Side-chain changes in a minibinder against a dioxygenase

The target is (R)-phenoxypropionate/alpha-ketoglutarate-dioxygenase from Alphaproteobacteria.

Target sequence: MTGFTLRKLHDSLGAEVLGLDLSKPLTNNTRQALVQAWLDHLILLFRGQELTAEAQREFCAQFGKLGGRLRKAEDRPEGHDADNIMLVTNIRKNGVPIGSLPDGEMFFHHDKCYSAEPDWGTILYAMEVTRFGGHTLFANMYDAWDTLPNDLKGKIDGRQILHIYKYLPTEPVDLTDGIEKFDHHWQPIVVTHPKSGRRALYVNELMSALIDGYSEEESREIIDRLNDHVKAANVIYDHKWRRGDLMMWDNWCTMHARTDFPRDQTRMLRRYTISGQKLEA

Starting minibinder sequence: DFREAKRQLKRALEAVRSPEPSFRYSSRFTTDHPGGKSSSFDVNVDLERNPDGSVSRRLTLRYDTEDPDDEDPYMMFLNLLYLLRRINREARQQ

Backbone model:
């Protein structure tokens, strides 16, 4: 007995997990069943959870080593208990922001794709939700690869793609210059998922910039065609958050985006990440 | 501010697709982050349709931050850069 049931969210990806209270320890059997469900469905949704930061952390830690950001103790915002917590919110206390990523729309990306060891998973818990907008979109990058036209597969299979990370910009960006001025990391453009063994397209709208063996202009054209395909392939689940939702997603085989929302509506989510590994073709 | 900059860059993207003769937007702004840190941005868009129908463009983005380890201001930079890249692509295709 796994202790839960599943309800599909979309034809391409996603399952709602029914019957679990995540504030309580999982049996090893239930944890293993959740890992398999996560691999099978790419994203898992748990509704109606009431979780402290510590309970969420304890749940997340059962799936791997937590990622996190280091800050000096005096620089930590209110509500950040340790280095591995992140509040995603536009809320302010005493005029000071208490969280990160407060503004509305964010384009499709993979978390930490610019890192040597991109995070495996992200676990996001909704504490306050907007009335309108603020949805999270998830794309199945296995299905994006599987449905890609053969001519486009031929252009990219076996190649590396540059994802940019600009740590300290030193000058205005001129779009007629190359992109090598930025901090960056090369990844396989088609990744074999370390745990499922399936192949996923590893390209995104926000950070992907240059494909090895192609000029900047050729790379931009190919990357744009790849993202156009993702949008046309019916592989995108649109998640409208409810208070008490916990979503966990596989960052190696999905990409995600956030829709805009009115600036006068508060939004607050708590994020933990699960550390990853080097990705191979 | 950042939301306004994104809105104006989306307007520039629409302008480059229309027969409109020009679009200009210039802004320098800051945003604040947890821990009392801030980031500054300088965004410039200048689009002009030439008599031959082509589009001349000058697109610049400058970014500086008090907290280089914070992912937030870098994500904001990447969103603006993405929009500028799209404007440039559309302008070249005219």
């Amino acid at each position: 007995m796994t202790g839960f049931t599943l309800r599909k969210l979309h034809d391409s990806l996603g399952a709602e997990v029914l019957g679990l209270d995540l504030s309580k320890p999982l049996t090893n059997n239930t944890r293993q069943a959740l890992v398999q469900a996560w691999l099978d469905h790419l994203i898992l949704l748990f509704r109606g959870q009431e979780l402290t930061a510590e309970a969420q952390r304890e749940f997340c830690a059962q799936f791997g080593k937590l990622g996190g950001r280091l800050r000096k103790a005096e620089d930590r915002p209110e509500g950040h208990d340790a280095d591995n917590i992140m509040l995603v919110t536009n809320i302010r206390k005493n005029g000071v922001p208490i969280g990160s990523l407060p503004d509305g729309e964010m384009f499709f990306h993979h978390d930490k794709c610019y890192s040597a060891e991109p995070d495996w998973g992200t676990i996001l818990y909704a504490m306050e939700v907007t009335r309108f907008g603020g949805h999270t979109l998830f794309a199945n990058m296995y299905d994006a690869w599987d449905t890609l036209p053969n001519d486009l597969k031929g252009k990219i299979d076996g190649r590396q793609i540059l994802h940019i990370y600009k740590y300290l910009p030193t000058e205005p960006v001129d779009l007629t210059d190359g992109i090598e001025k930025f901090d960056h990391h090369w990844q396989p453009i088609v990744v074999t998922h370390p745990k499922s063994g399936r192949r996923a397209l590893y390209v995104n709208e926000l950070m992907s910039a240059l494909i090895d063996g192609y000029s900047e202009e050729e790379s931009r054209e190919i990357i744009d065609r790849l993202n156009d395909h993702v949008k046309a392939a019916n592989v995108i689940y649109d998640h409208k958050w409810r208070r008490g939702d916990l979503m966990m997603w596989d960052n190696w085989c999905t990409m995600h985006a956030r829709t805009d929302f009115p600036r006068d509506q508060t939004r607050m989510l708590r994020r933990y990440t699960i550390s990853g590994q080097k990705l191979e073709a | 501010d950042f939301r306004e900059a994104k809105r104006q860059l989306k307007r520039a993207l629409e302008a480059v697709r229309s027969p409109e003769p020009s679009f200009r937007y210039s802004s320098r702004f800051t945003t604040d982050h947890p821990g009392g840190k801030s980031s500054s941005f300088d965004v410039n868009v200048d689009l002009e349709r030439n008599p031959d129908g082509s589009v001349s463009r000058r697109l610049t983005l400058r970014y500086d931050t008090e907290d280089p380890d914070d992912e937030d201001p870098y994500m904001m930079f990447l969103n603006l850069l993405y929009l500028l890249r799209r404007i440039n692509r559309e302008a070249r295709q005219q």

All structures and outcomes here are computed predictions about the interface, with no experiment behind them.

1. The first mutant is R62S/R89H. In the starting binder, R62 on strand 3 rests against target P172, and R89 on helix 2 forms a salt bridge with target D224. The pair is predicted to be advantageous and becomes the current lead. S62 still meets P172, while H89 lies against target R220 and hydrogen-bonds to target E221. Histidine may suit this patch of mixed charge better than arginine, although neither mutation is tested alone.

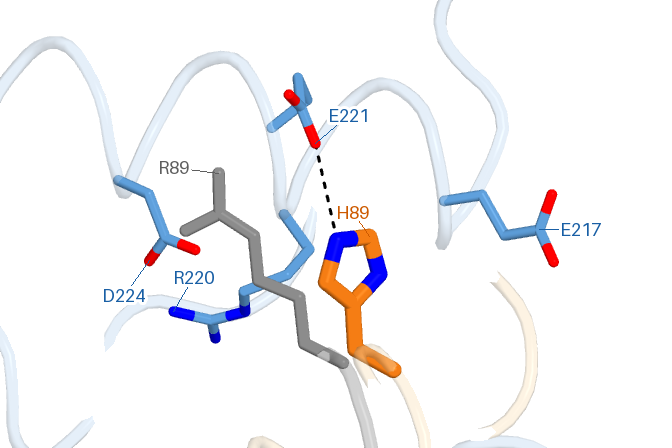
R89H beside target E217, R220, E221 and D224, with the old side chain gray, the new one orange and target residues blue. Each close-up shows one of several predicted models, with close polar atoms joined by dashes; the text goes by what most predictions agree on, which may be fewer bonds.

2. R85W replaces a helix 2 arginine that touches target I164 and A209 and hydrogen-bonds to the A209 backbone, close to the like charge of target R220. The mutation is computed to be strongly unfavorable. Tryptophan contacts target I179 and A209 but loses the hydrogen bond, which probably matters more than relief from charge repulsion.

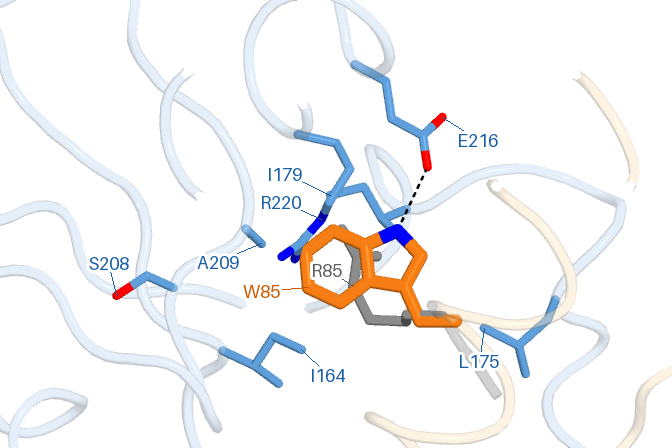
R85W with target I164, I179, A209 and R220.

3. E71D/N79L/N88I alters three polar residues on helix 2. E71 pairs with target R271, while N79 and N88 hydrogen-bond to the backbones of target F107 and L175, respectively. The combination is expected to hurt badly. D71 turns to target Y165 and K166, L79 lies against target M106 and F107 without a hydrogen bond, and I88 has no lasting partner. Aliphatic side chains cannot replace an amide's hydrogen bonds, a plausible cost that cannot be separated from that of E71D.

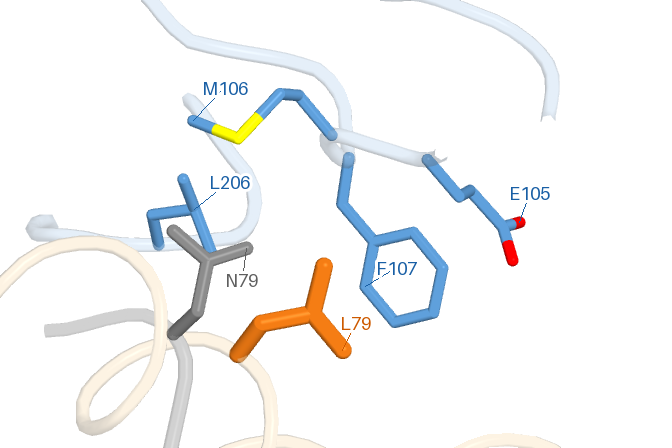
N79L among target M106, F107 and L206.

4. In D70N/Y74F, the loop residue D70 starts with a salt bridge to target R71 and a hydrogen bond to target S100, and Y74 on helix 2 leans on target Y165 and K166. The mutant is predicted to be tolerated, and the current lead stands. N70 only grazes R71, while F74 keeps both neighbors and adds target Y114. The tyrosine hydroxyl and the loop charge appear dispensable, unless their effects cancel.

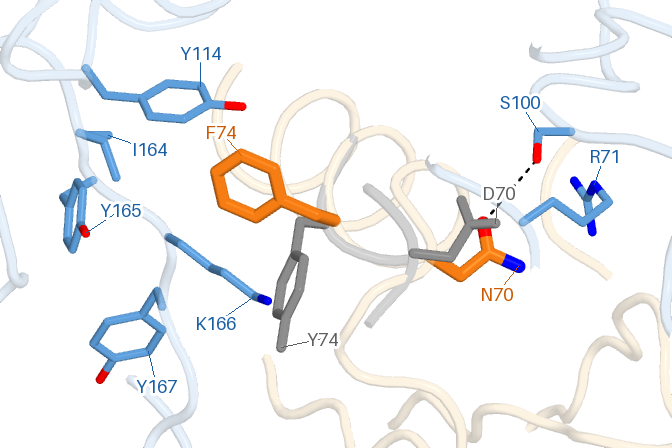
Y74F and D70N with target R71, S100, Y114, Y165 and K166.

5. R3G/R86Y/H89K spans both helices. Binder R3 forms salt bridges with target D103 and D260 and hydrogen-bonds to the target F261 backbone; R86 skims target R220 and D224, and H89 meets target R220 and E221. Together the mutations are predicted to be very damaging. G3 and Y86 make only faint contact, while K89 pairs with D224. Dismantling the R3 network is the likeliest cause, and glycine may also loosen helix 1, but no mutant isolates it.

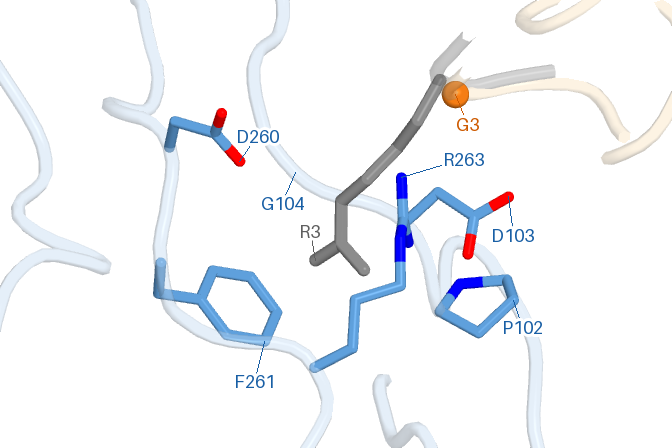
R3G facing target D103, D260, F261 and R263.

6. L78Y enlarges a helix 2 residue nestled among target I164, Y165, L206 and M207. It is predicted to be harmless, with no gain to carry forward. Tyrosine touches the same residues, suggesting that this hydrophobic patch has room for either a branched chain or a ring.

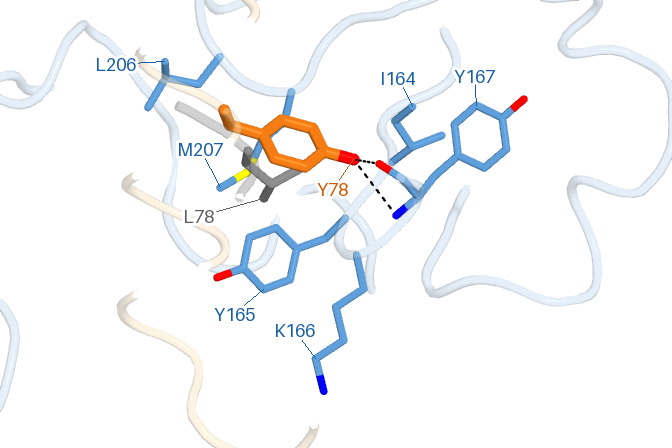
L78Y among target I164, Y165, L206 and M207.

7. One helical turn along, Y82K replaces a ring that lies against target F107, E205 and L206. The change is computed to be unfavorable. Lysine reaches the same neighbors but forms no salt bridge with E205. A flexible, charged chain probably covers F107 and L206 less well than a broad aromatic face.

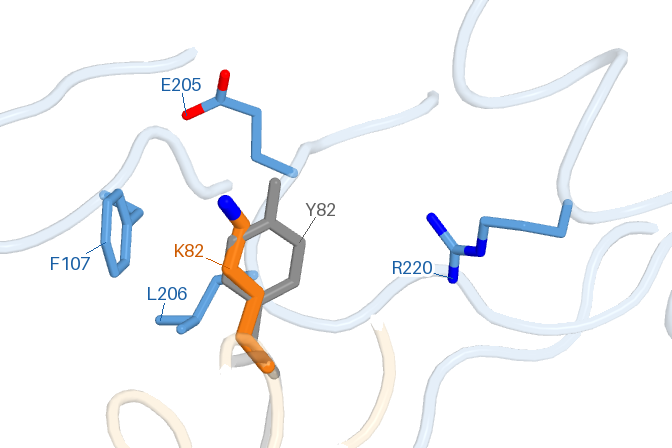
Y82K beside target F107, E205 and L206.

8. Y63L changes a strand 3 tyrosine that contacts target P169. The mutation is expected to help and joins the current lead. Leucine itself has no persistent target contact, but elsewhere binder L59 and N88 gain packing against target L175, and binder N79 against target M106. The benefit may be indirect, with the smaller side chain letting the binder settle differently.

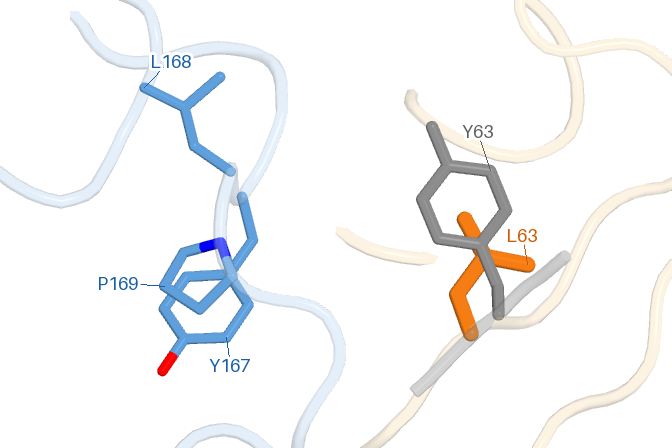
Y63L near target Y167, L168 and P169.

9. G35S/D70E changes two loop positions. In the current lead, G35 brushes target V96 and D70 has no stable partner on the target. The pair is computed to be neutral and is not kept. S35 lightly touches target R71 and D75, while E70 forms a salt bridge with R71 and a hydrogen bond with target S100. Such polar contacts may only repay the cost of shedding water and ordering a flexible side chain.

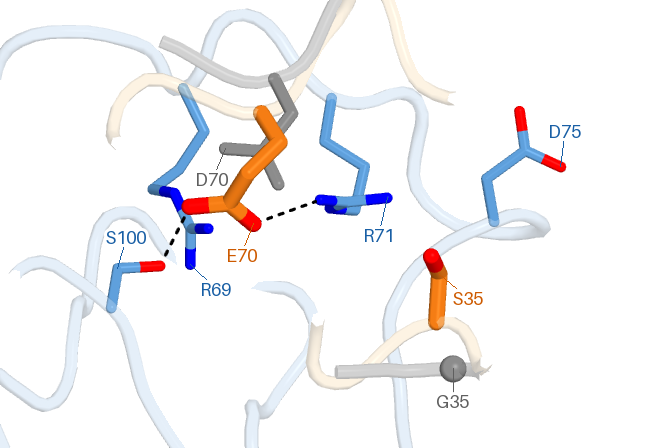
D70E and G35S with target R71, D75 and S100.

10. F77K puts a charge on helix 2 where phenylalanine sits against target Y167 and V173. It is predicted to be harmful. Lysine hydrogen-bonds to the Y167 backbone but gives up the packing, and binder L59, L61 and S62 lose their contacts with target L175, V173 and P172. The ring may help hold this target loop against strand 3.

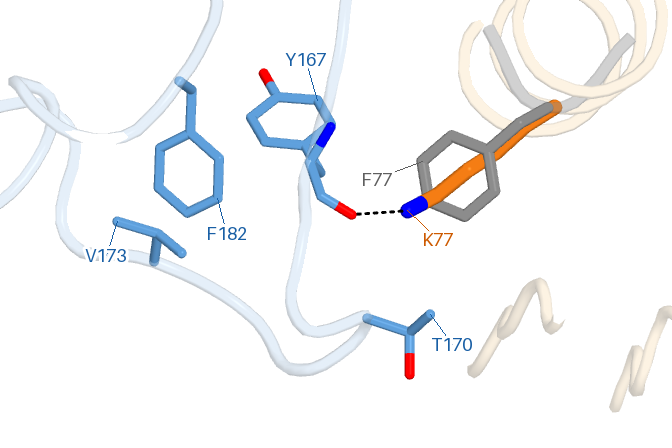
F77K with target Y167, V173 and F182.

11. N79Q lengthens the helix 2 amide that touches target M106, F107 and L206 and hydrogen-bonds to the F107 backbone. This mutant is predicted to be tolerated, leaving the current lead unchanged. Glutamine preserves all those interactions. Alongside the N79L-containing mutant, this suggests that the amide matters more than its exact reach.

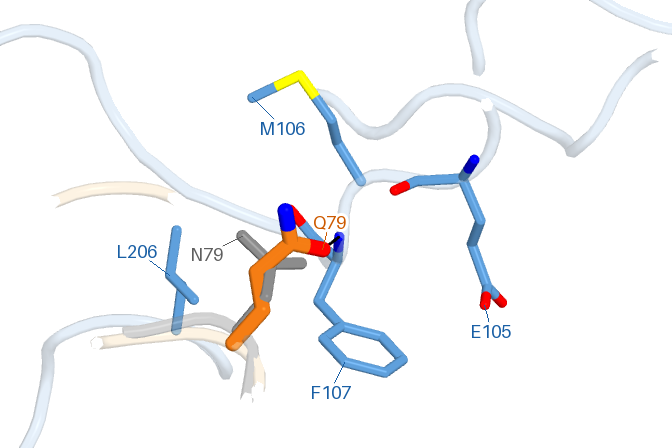
N79Q among target M106, F107 and L206.

12. E71I/F77L alters helix 2 at E71, now only grazing target Y165, and at F77, which contacts target Y167 and V173. The result is computed to be highly unfavorable. The binder can no longer be placed reliably, so there are no new contacts to explain it. Losing the ring could contribute, as with F77K, but so could E71I.

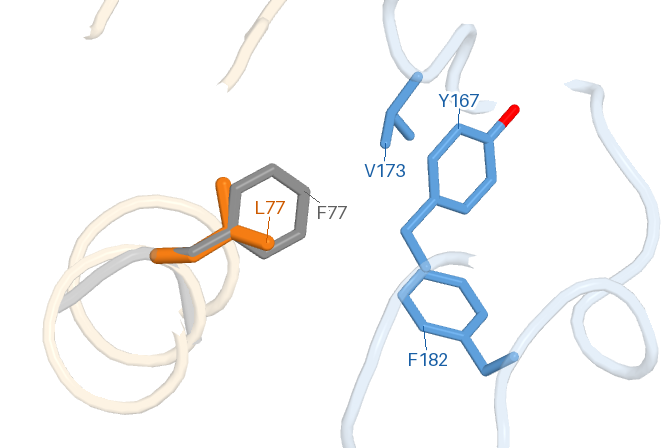
F77L overlaid on the current lead's pose, near target Y167, V173 and F182.

13. K6M/D70E/D72S changes helix 1, a loop and helix 2. K6 hydrogen-bonds to the backbone of target E105 and D72 to that of target L101, while D70 has no regular partner. The combination is predicted to be helpful and becomes the current lead. M6 lies against target E105 and F107, E70 hydrogen-bonds to target S100, and S72 keeps the L101 bond. Since D70E brings no gain alongside G35S, methionine packing or removal of the charge beside L101 seems the likelier source, though the credit cannot be divided.

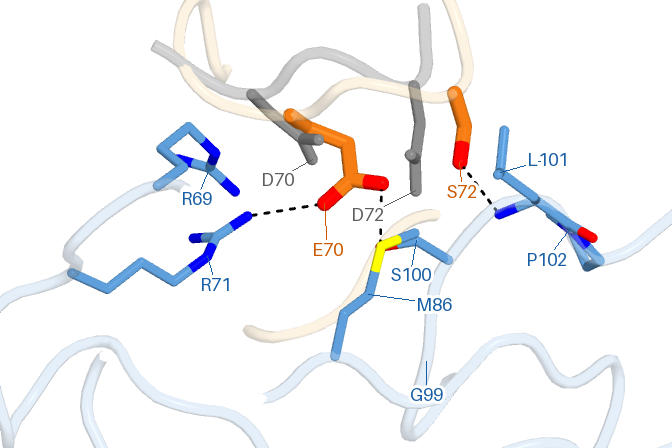
D72S and D70E with target R71, S100, L101 and P102.

14. L61A/L63Y/E70D combines a truncation on strand 3 with two reversions. Binder L61 shares a backbone-to-backbone hydrogen bond with target V173, L63 just reaches target T170, and E70 bonds to target S100. This mutant is expected to hurt severely. Neither A61 nor Y63 holds a target contact, D70 makes only glancing ones, and binder L59 leaves target L175. Alanine has the same backbone groups as leucine, so the lost bond suggests a shifted strand, to which undoing Y63L may contribute.

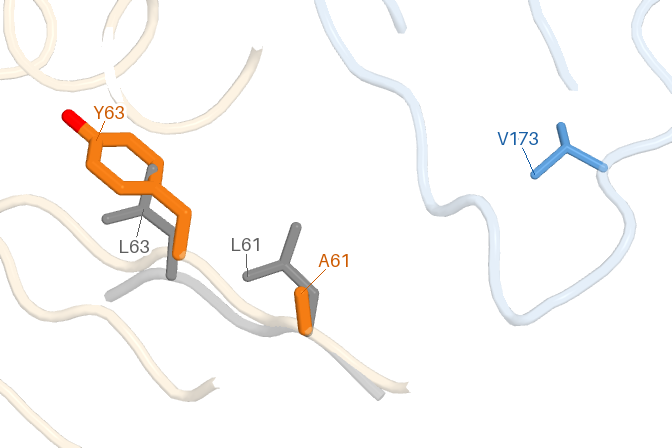
L61A and L63Y near target V173.

15. R85E reverses the charge of the helix 2 residue that hydrogen-bonds to the target A209 backbone near target R220. The mutation is predicted to be severely damaging, and no dependable bound arrangement emerges. Glutamate might seem a natural partner for R220, but it cannot donate a hydrogen bond to a backbone carbonyl. Together with R85W, this points to arginine's bond with A209 as the important feature.

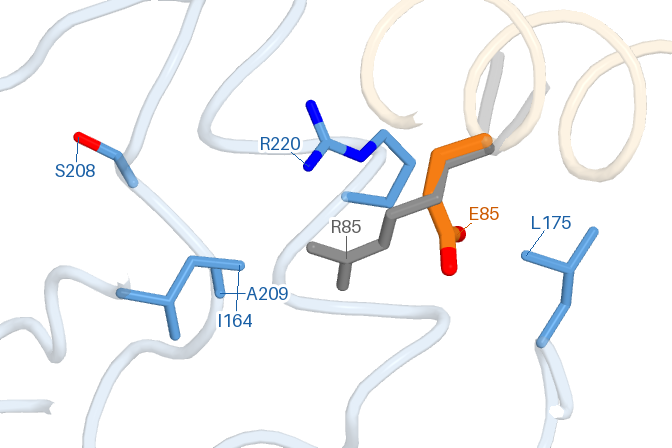
R85E overlaid on the current lead's pose, with target I164, A209 and R220.

16. E71R/Y74M/R92K changes both ends of helix 2. Binder E71 touches target L101 and pairs with target R271, Y74 rests on target Y165 and K166, and binder R92 pairs with target E217. The mutant is predicted to be very harmful, and its placement is too uncertain to assign contacts. Repulsion from R271 and loss of the ring at position 74 are both plausible causes, but none of the mutations is tested separately.

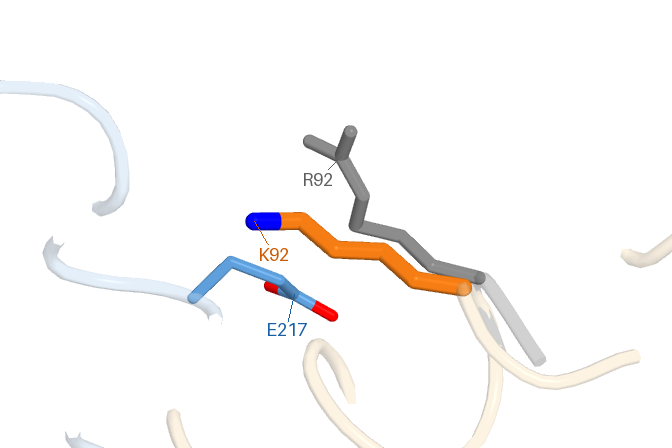
Binder R92K overlaid on the current lead's pose, beside target E217.

The best design is mutant 13, which carries K6M/R62S/Y63L/D70E/D72S/R89H relative to the start. Its interface is modelled with confidence and is predicted to be far better than the starting one.

Final sequence: DFREAMRQLKRALEAVRSPEPSFRYSSRFTTDHPGGKSSSFDVNVDLERNPDGSVSRRLTLSLDTEDPDEESPYMMFLNLLYLLRRINHEARQQ

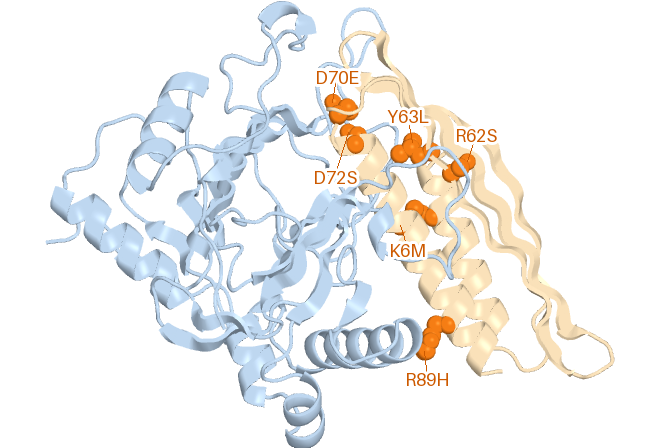
The final complex, with the target pale blue, the binder pale orange and side chains that differ from the start as orange spheres.

Against this target, the predictions favor an interface built mainly on helix 2. Single mutations give the clearest guidance: arginine at binder position 85 for the target A209 backbone, and aromatic rings rather than lysine at 77 and 82, facing target V173 and F107, respectively. Position 78 accepts leucine or tyrosine on the hydrophobic patch around target L206, and position 79 accepts either amide for bonding to the F107 backbone. On strand 3, leucine is preferred to tyrosine at 63.

Less certainly, because the evidence comes from combined mutations, the predictions favor binder R3 against target D103 and D260, L61 backbone-paired with target V173, glutamate at 71 and a ring at 74. They also favor S62 with H89, and M6 with E70 and S72. They argue against putting charges on the target's hydrophobic patches, disturbing the strand pairing, or giving up the A209 hydrogen bond to escape a nearby like charge.